# Reshaping a minibinder for a hydrogenase maturation protease

Our target was the hydrogenase maturation protease of a Planctomycetota bacterium.

Target sequence: MGSNRPRILVLGIGNPLAGDEGIGIHVIERIQKQELPPNVRVVDGGTGGIDLVQFLEECDCAVVVDAADMKAPPGTCRVFSLDEVDAMGRSSTMSLHQADFPSVVRLTRMLTRCPDVIRVVGIQPEVLRWQTTLGPMLTSKFDEIVDRVLAEVESCQHMTPLVAQAT

Starting binder: SDRERLEDLDDADLDALFDGDEADPDVDPDFDRRVGRILRAVRRQFGPSFTARDARILARLLRRKARRHARAARRAA

A model of the two together, with the target as the first chain:
Amino acid sequence: MGSNRPRILVLGIGNPLAGDEGIGIHVIERIQKQELPPNVRVVDGGTGGIDLVQFLEECDCAVVVDAADMKAPPGTCRVFSLDEVDAMGRSSTMSLHQADFPSVVRLTRMLTRCPDVIRVVGIQPEVLRWQTTLGPMLTSKFDEIVDRVLAEVESCQHMTPLVAQAT
Amino acid sequence: SDRERLEDLDDADLDALFDGDEADPDVDPDFDRRVGRILRAVRRQFGPSFTARDARILARLLRRKARRHARAARRAA
């Protein structure tokens, strides 16, 4: 077990009472039931408030899961950097359903340590009605979505940690 | 432009909070006023979702950052 393993945050954000808006929360609830390496922390971030700064400052890599309007077929799953989220938001090509999350990251960078690597896994929603369950398309793709998130977590395992941010 | 929005805050706004080697939150009488300006800008950005708890968290983080900055400035001197 290497002394320099990265600290990985898996962060689900969304509203689990509003159908597919809850995909990020449902994903991390599934992941929390698995045996995870000790360097992986899984957090239910709710709708992405300022309290997330305290989680972001303690990790080297963050994998963030949210519903995203990408004008794609329901259940489409894509990974974005924060820079891509910002650029595509300006051009109206994509938007996260937890629209304040990029502002939370900006605050983190202004106030404290913030990981350079933040990977946003966006999932195209379909059903946004008041219900505690996912719609049929996201339900049918759920295992695939979880596997995609776990693949991003595994990718982070091979990164050099931000030891002390000595520079 | 509206300088109370989070997107309009820049490094100069933060530098004013941590200005100079003597910008210590425990001794600077204007520190809380500067924190107040930042909190108002953040509250405007987040709107009704910004709570009193959020404000306390943010104020704590700003004070912690100012203390770390003051310690780093003293070590460099």

Nothing here was measured: the structures were modelled, and every effect on binding was a computed judgment of the predicted interface.

## 1. Position 54

We began with D to L at position 54, which was predicted to be damaging. The binder's aspartate, in helix 3, had rested against the target's I50. Leucine might seem a natural partner for isoleucine, yet the variant could not be placed reliably on the target. Perhaps this spot preferred something short and polar. The starting design remained our baseline, the best so far.

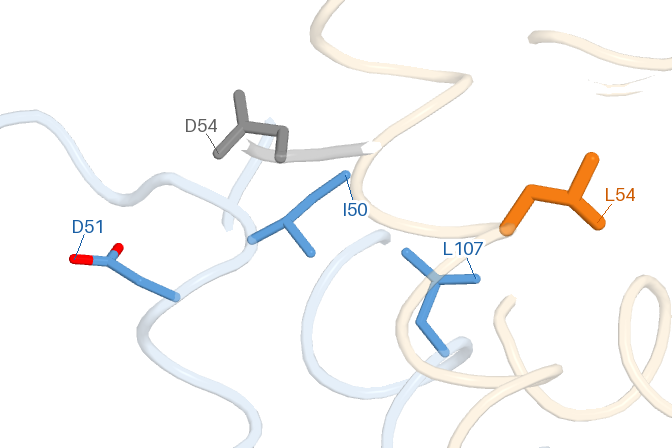
D to L at position 54, overlaid on the baseline pose near I50, D51 and L107, with the old side chain gray, the new one orange and target residues blue. Dashes in these pictures mark polar contacts in a single prediction; the text follows the consensus of the predictions, so the two can differ.

## 2. Positions 49, 54 and 68

Next came S to G at position 49, D to M at 54 and R to I at 68, and the variant scored below the baseline. The binder's S49 and R68 had only grazed the target's D100 and T112, respectively, while position 54 again received a longer, nonpolar residue. With no dependable pose, we could not apportion the blame.

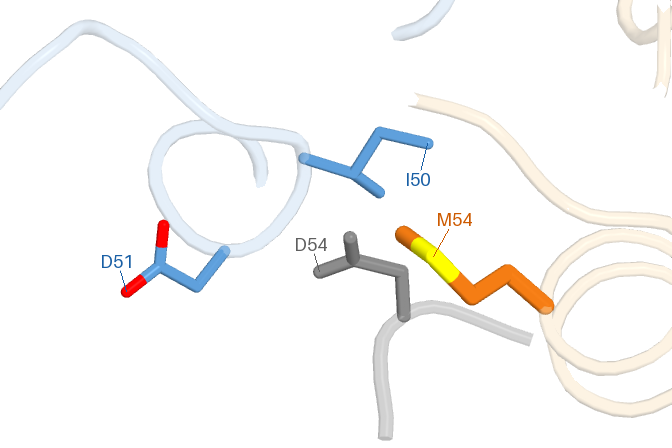
D to M at position 54, overlaid on the baseline pose beside target I50 and D51.

## 3. Positions 46, 61 and 64

With F to A at position 46, L to A at 61 and R to D at 64, predicted binding was reduced. Consider what these residues had been doing. F46, in helix 2, lay across the target's I50, D100, S103, V104 and L107. In helix 3, L61 met target V53 and L111, and R64 made a salt bridge to target E57 and a hydrogen bond to T112. The alanines removed hydrophobic bulk, and aspartate would face a like charge. Any of these could explain why the binding mode became uncertain.

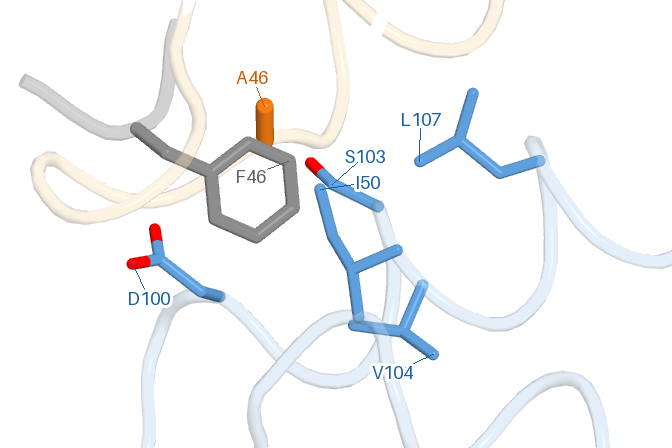
F to A at position 46, overlaid on the baseline pose among target I50, D100, S103, V104 and L107.

## 4. Position 54

D to R at position 54 scored below the baseline. Arginine might have reached the target's nearby D51, but no convincing complex emerged. Since both leucine and arginine had fared poorly on their own, limited room beside target I50 was a plausible reading.

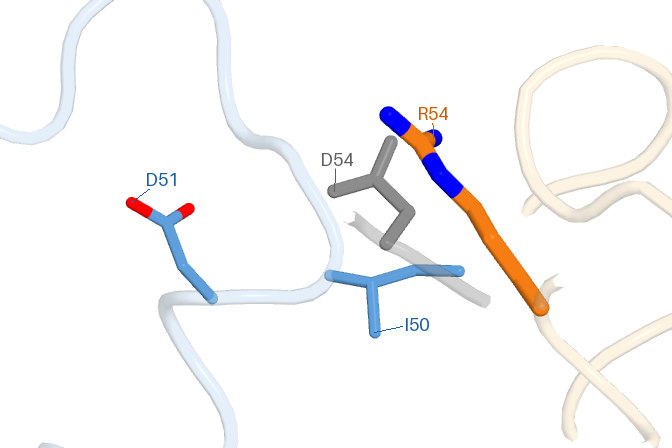
D to R at position 54, overlaid on the baseline pose near target I50 and D51.

## 5. Positions 50 and 64

Pairing F to D at position 50 with R to Y at 64 was predicted to be damaging. The binder's F50, in a loop, had covered the target's I50, a job ill suited to aspartate. Tyrosine, meanwhile, could not reproduce the salt bridge to target E57. Either loss might have left the docking unresolved.

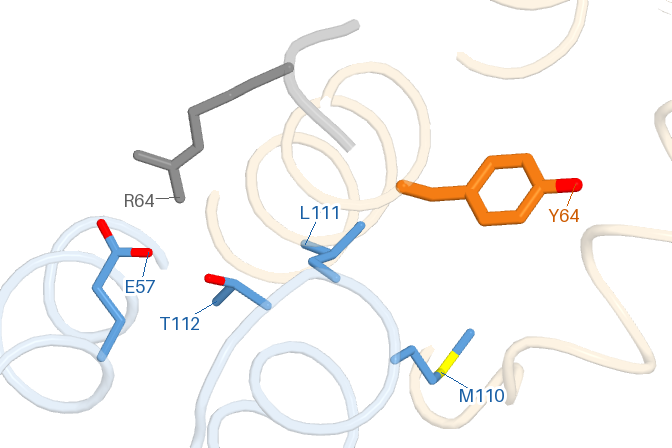
R to Y at position 64, overlaid on the baseline pose near target E57, M110, L111 and T112.

## 6. Position 57

I to H at position 57 reduced predicted binding. This helix 3 isoleucine had leaned on the target's D51, and with histidine the model found no trustworthy arrangement. Even next to an acid, a flat, polar ring was apparently a poor substitute for an aliphatic side chain.

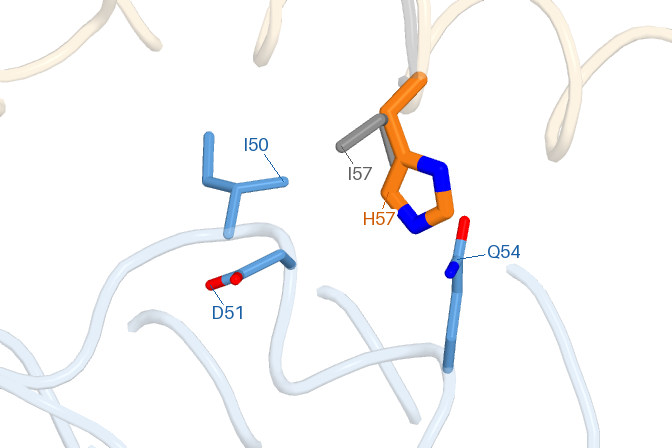
I to H at position 57, overlaid on the baseline pose near target I50, D51 and Q54.

## 7. Positions 42, 54 and 61

This variant combined V to P at position 42, D to Q at 54 and L to I at 61, and it scored below the baseline. V42 had sat against the target's L107, and proline could have disrupted helix 2 there. Glutamine lengthened the side chain beside target I50, and isoleucine changed the shape presented to V53 and L111. The pose was too uncertain to tell these effects apart.

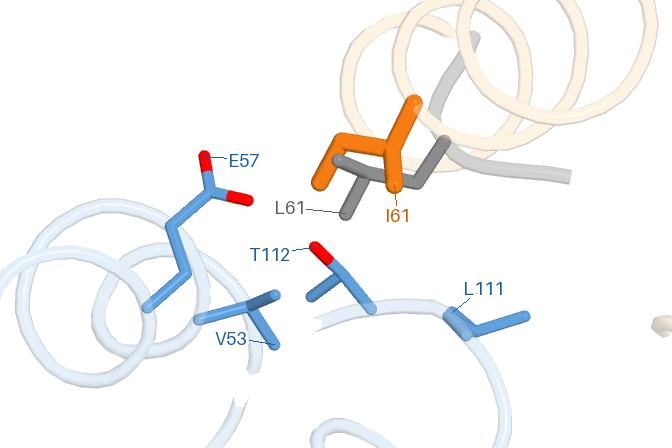
L to I at position 61, near target V53, E57, L111 and T112.

## 8. Position 57

I to L at position 57 was predicted to be advantageous. Where isoleucine had touched the target's D51, leucine settled against its Q54. The neighbouring binder L58 picked up target I50, although binder R53 lost its salt bridge to D51. Leucine suits a helix and branches farther from the backbone, so better packing may have outweighed the lost charge pair. This became the baseline.

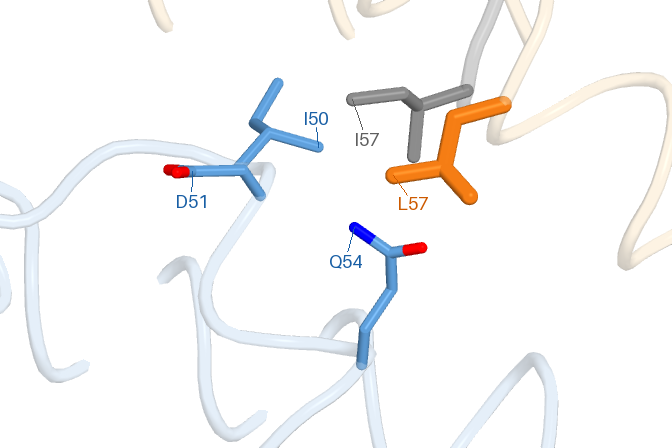
I to L at position 57, beside target I50, D51 and Q54.

## 9. Positions 6, 58 and 64

With L to F at position 6, L to M at 58 and R to S at 64, predicted binding fell sharply. The binder's L6, in the opening loop, had contacted target L107 and M110, and L58 had contacted I50 and L107. Both stayed hydrophobic, whereas serine gave up the charge and reach that R64 had offered target E57 and T112. That made serine a suspect, but without a credible pose we could go no further.

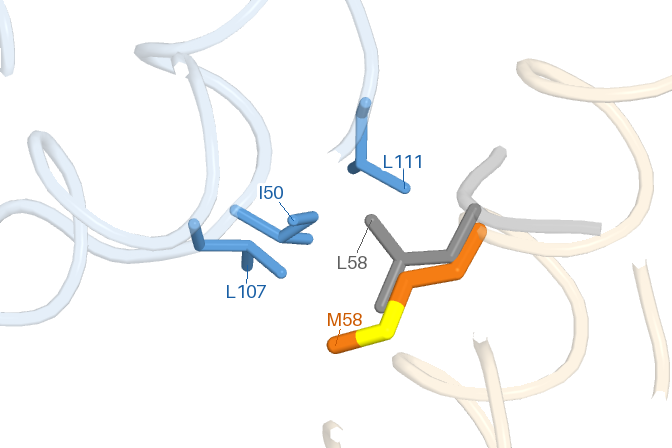
L to M at position 58, near target I50, L107 and L111.

## 10. Positions 46 and 61

F to Y at position 46, together with L to Y at 61, scored below the baseline. The phenylalanine had nestled against target I50, D100, S103 and V104, and the leucine against L111. Tyrosines brought extra bulk and hydroxyl groups, which may have been hard to bury here. No clear binding mode survived.

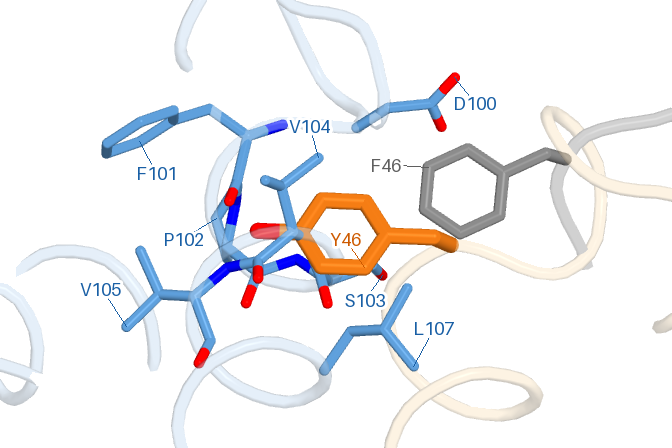
F to Y at position 46, overlaid on the baseline pose near target D100, S103, V104 and L107.

## 11. Positions 6, 10 and 45

With L to F at position 6, D to T at 10 and Q to H at 45, predicted binding was improved. Position 6 kept target L107, exchanged M110 for S103 and R106, and hydrogen-bonded to R106 through its backbone. T10 brushed that same arginine, where aspartate had made no lasting contact. In helix 2, H45 preserved glutamine's hydrogen bond to target S103 and also packed against it.

The rings may have covered this patch more fully, though no replacement was isolated. Notice that F6 had also appeared in variant 9, with different companions. We carried all three replacements forward.

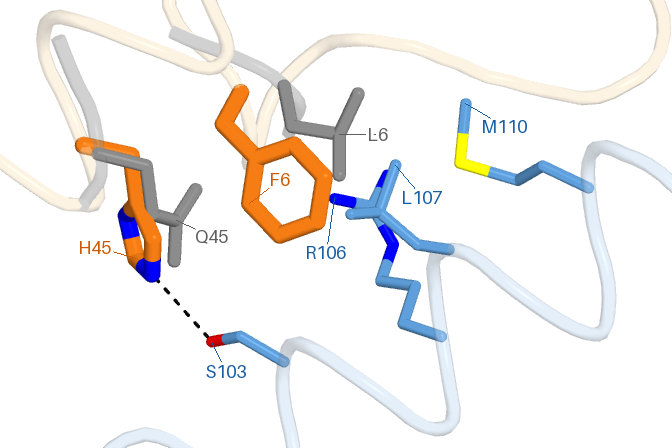
L to F at position 6 and Q to H at 45, around target S103, R106, L107 and M110.

## 12. Positions 45 and 54

H to L at position 45 plus D to Y at 54 was predicted to be severely damaging. Leucine could not supply histidine's hydrogen bond to target S103, and tyrosine put a large ring beside target I50. Either might explain why the binder no longer docked convincingly.

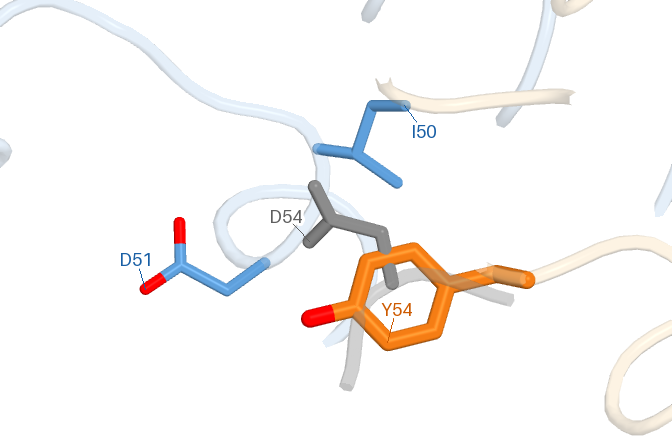
D to Y at position 54, overlaid on the baseline pose beside target I50 and D51.

## 13. Positions 11 and 54

D to E at position 11 and D to S at 54 were predicted to be tolerated, scoring about level with the baseline. Serine kept the contact with target I50, suggesting that small size mattered more than charge. In helix 1, E11 skimmed target R109 as well as M110, which aspartate had already grazed. Binder K65 gained a hydrogen bond to the M110 backbone, but F6 lost its packing on R106, and binder R60 its hydrogen bond to target Q54. We kept the existing baseline.

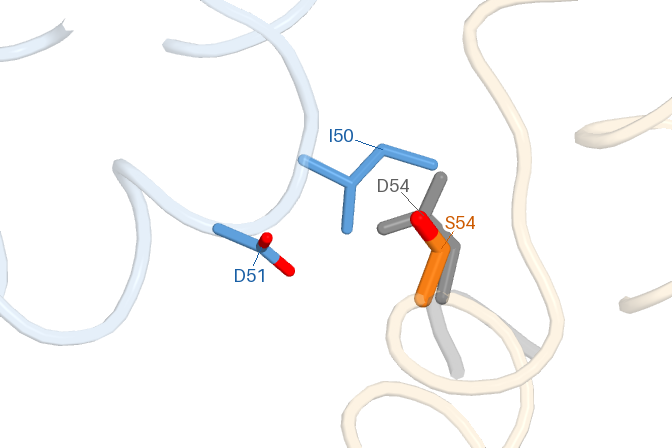
D to S at position 54, beside target I50 and D51.

## 14. Positions 6, 45 and 54

F to L at position 6, H to F at 45 and D to Q at 54 together scored far below the baseline, with no reliable pose. Leucine shrank the side chain facing target S103, R106 and L107, though it had served in earlier baselines. As in variant 12, position 45 could no longer hydrogen-bond to S103 through its side chain, and position 54 grew beside I50, so those two effects remained entangled.

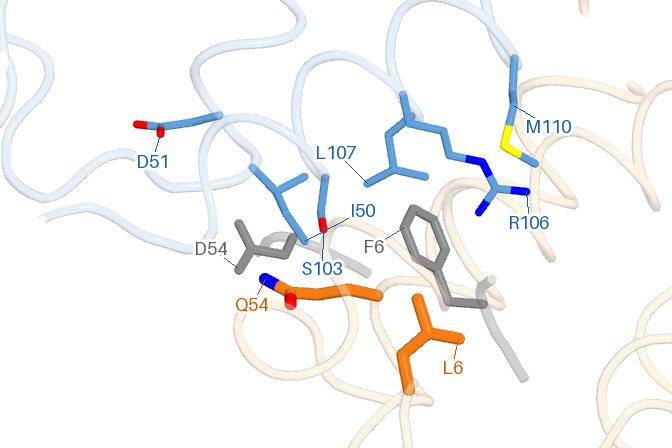
F to L at position 6 and D to Q at 54, overlaid on the baseline pose near target I50, D51, S103, R106, L107 and M110.

## 15. Positions 11, 24 and 39

The combination of D to E at position 11, D to S at 24 and L to V at 39 was predicted to be advantageous. The longer glutamate now rested properly on target M110, while positions 24 and 39 had no steady target contact before or after. Elsewhere, binder F6 traded packing on R106 for M110, L58 traded I50 for L111, and L57 gained D51. Since E11 had also featured in a neutral variant, we could not credit it alone. All three entered the baseline.

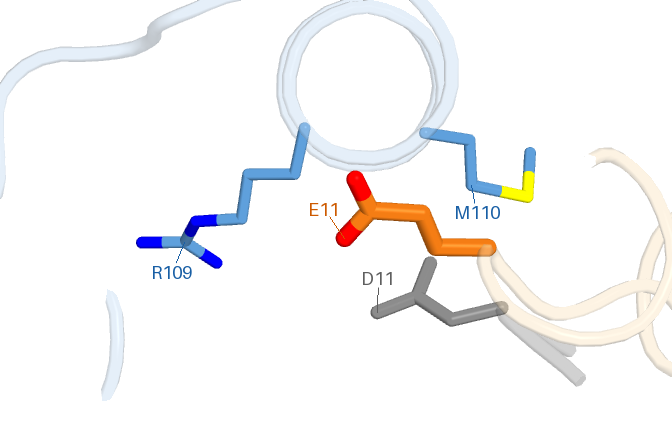
D to E at position 11, near target R109 and M110.

## 16. Positions 43 and 59

R to A at position 43 with A to R at 59 scored above the baseline. Neither position, in helices 2 and 3 respectively, engaged the target steadily in either design. Binder L14 did gain contact with target L111, so an indirect adjustment of the fold was possible. We retained both.

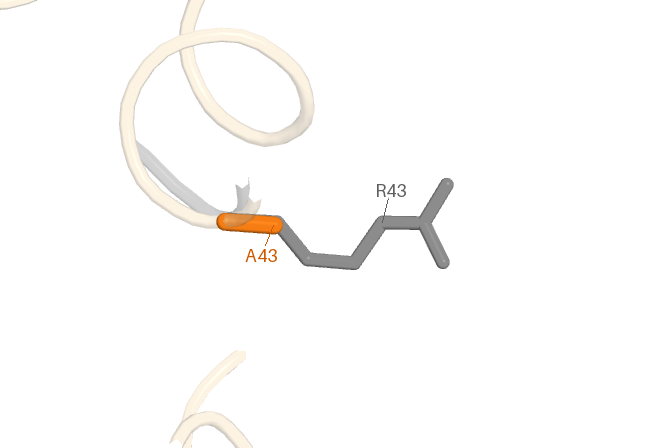
R to A at position 43, with no target residue close enough to draw.

## 17. Position 70

A to W at position 70 improved predicted binding. Neither residue held a steady contact with the target from this part of helix 3. Indeed, binder F6 lost target M110 and L14 lost L111, so the contacts did not explain the gain. W70 joined the baseline.

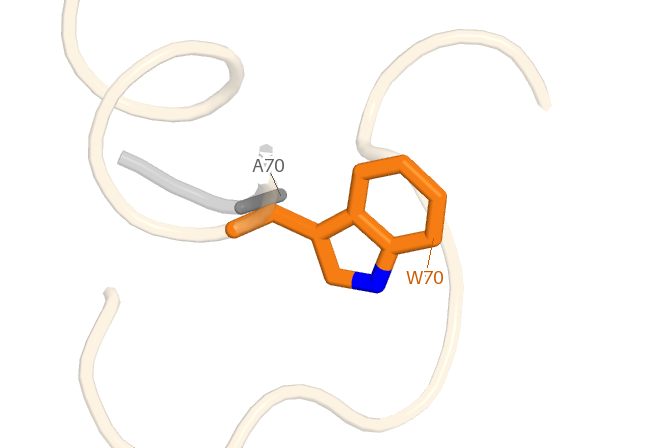
A to W at position 70, with no target residue close enough to draw.

## 18. Positions 6, 7 and 68

F to D at position 6, E to Y at 7 and R to N at 68 greatly reduced predicted binding. F6 had packed against target S103 and L107 and bonded to R106 through its backbone, while E7 and R68 had lightly touched R106 and T112, respectively. None of the new residues held a contact. Binder L9 also lost its backbone hydrogen bond to R106, and E11 slipped off M110. Losing the hydrophobic anchor may have released the whole loop, though it was not tested alone. The baseline stood.

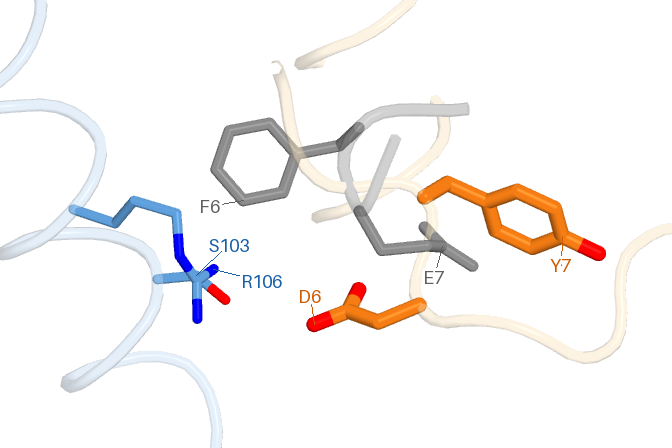
F to D at position 6 and E to Y at 7, near target S103 and R106, with the baseline binder overlaid on the new pose.

## What the target asked of a binder

The best design was variant 17, which scored far above the start and had a confidently predicted interface.

Final binder: SDRERFEDLTEADLDALFDGDEASPDVDPDFDRRVGRIVRAVARHFGPSFTARDARLLRRLLRRKARRHWRAARRAA

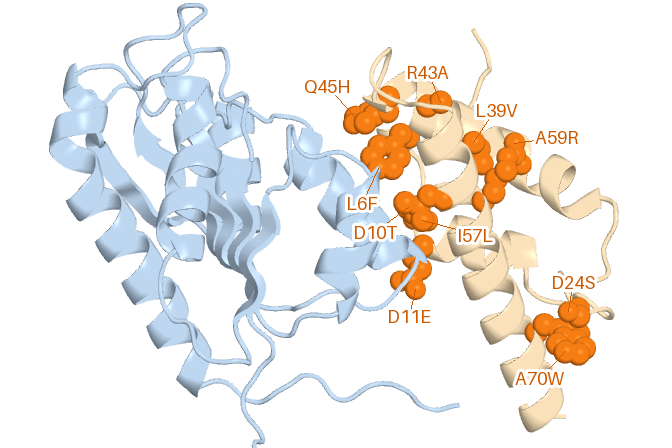
The final complex, with the target pale blue, the binder pale orange and side chains that differ from the start shown as orange spheres.

So what did the predictions favor? Chiefly, they favored hydrophobic cover for the target's I50, V53, V104, L107, M110 and L111. The binder supplied it with phenylalanines at 6, 46 and 50, valine at 42, and leucines at 9, 14, 57, 58, 61 and 62. Position 57 gave the cleanest comparison, with leucine ahead of isoleucine and histidine behind it.

Around that core, the favored design kept polar partners. Binder H45 hydrogen-bonded to target S103, R64 paired with E57 and T112, K65 bonded to the backbone of M110, and the binder's backbone at 6 and 9 held R106. Binder E11 lay against M110, and R75 reached T167, a contact no variant probed.

The predictions argued against anything larger than aspartate or serine at binder position 54. More tentatively, because these replacements came in groups, they disfavored acids at 6 or 50, alanine or tyrosine at 46 and 61, proline at 42, nonpolar residues at 45, and giving up R64. They also rewarded some replacements away from the interface, such as W70, for reasons the contacts left open.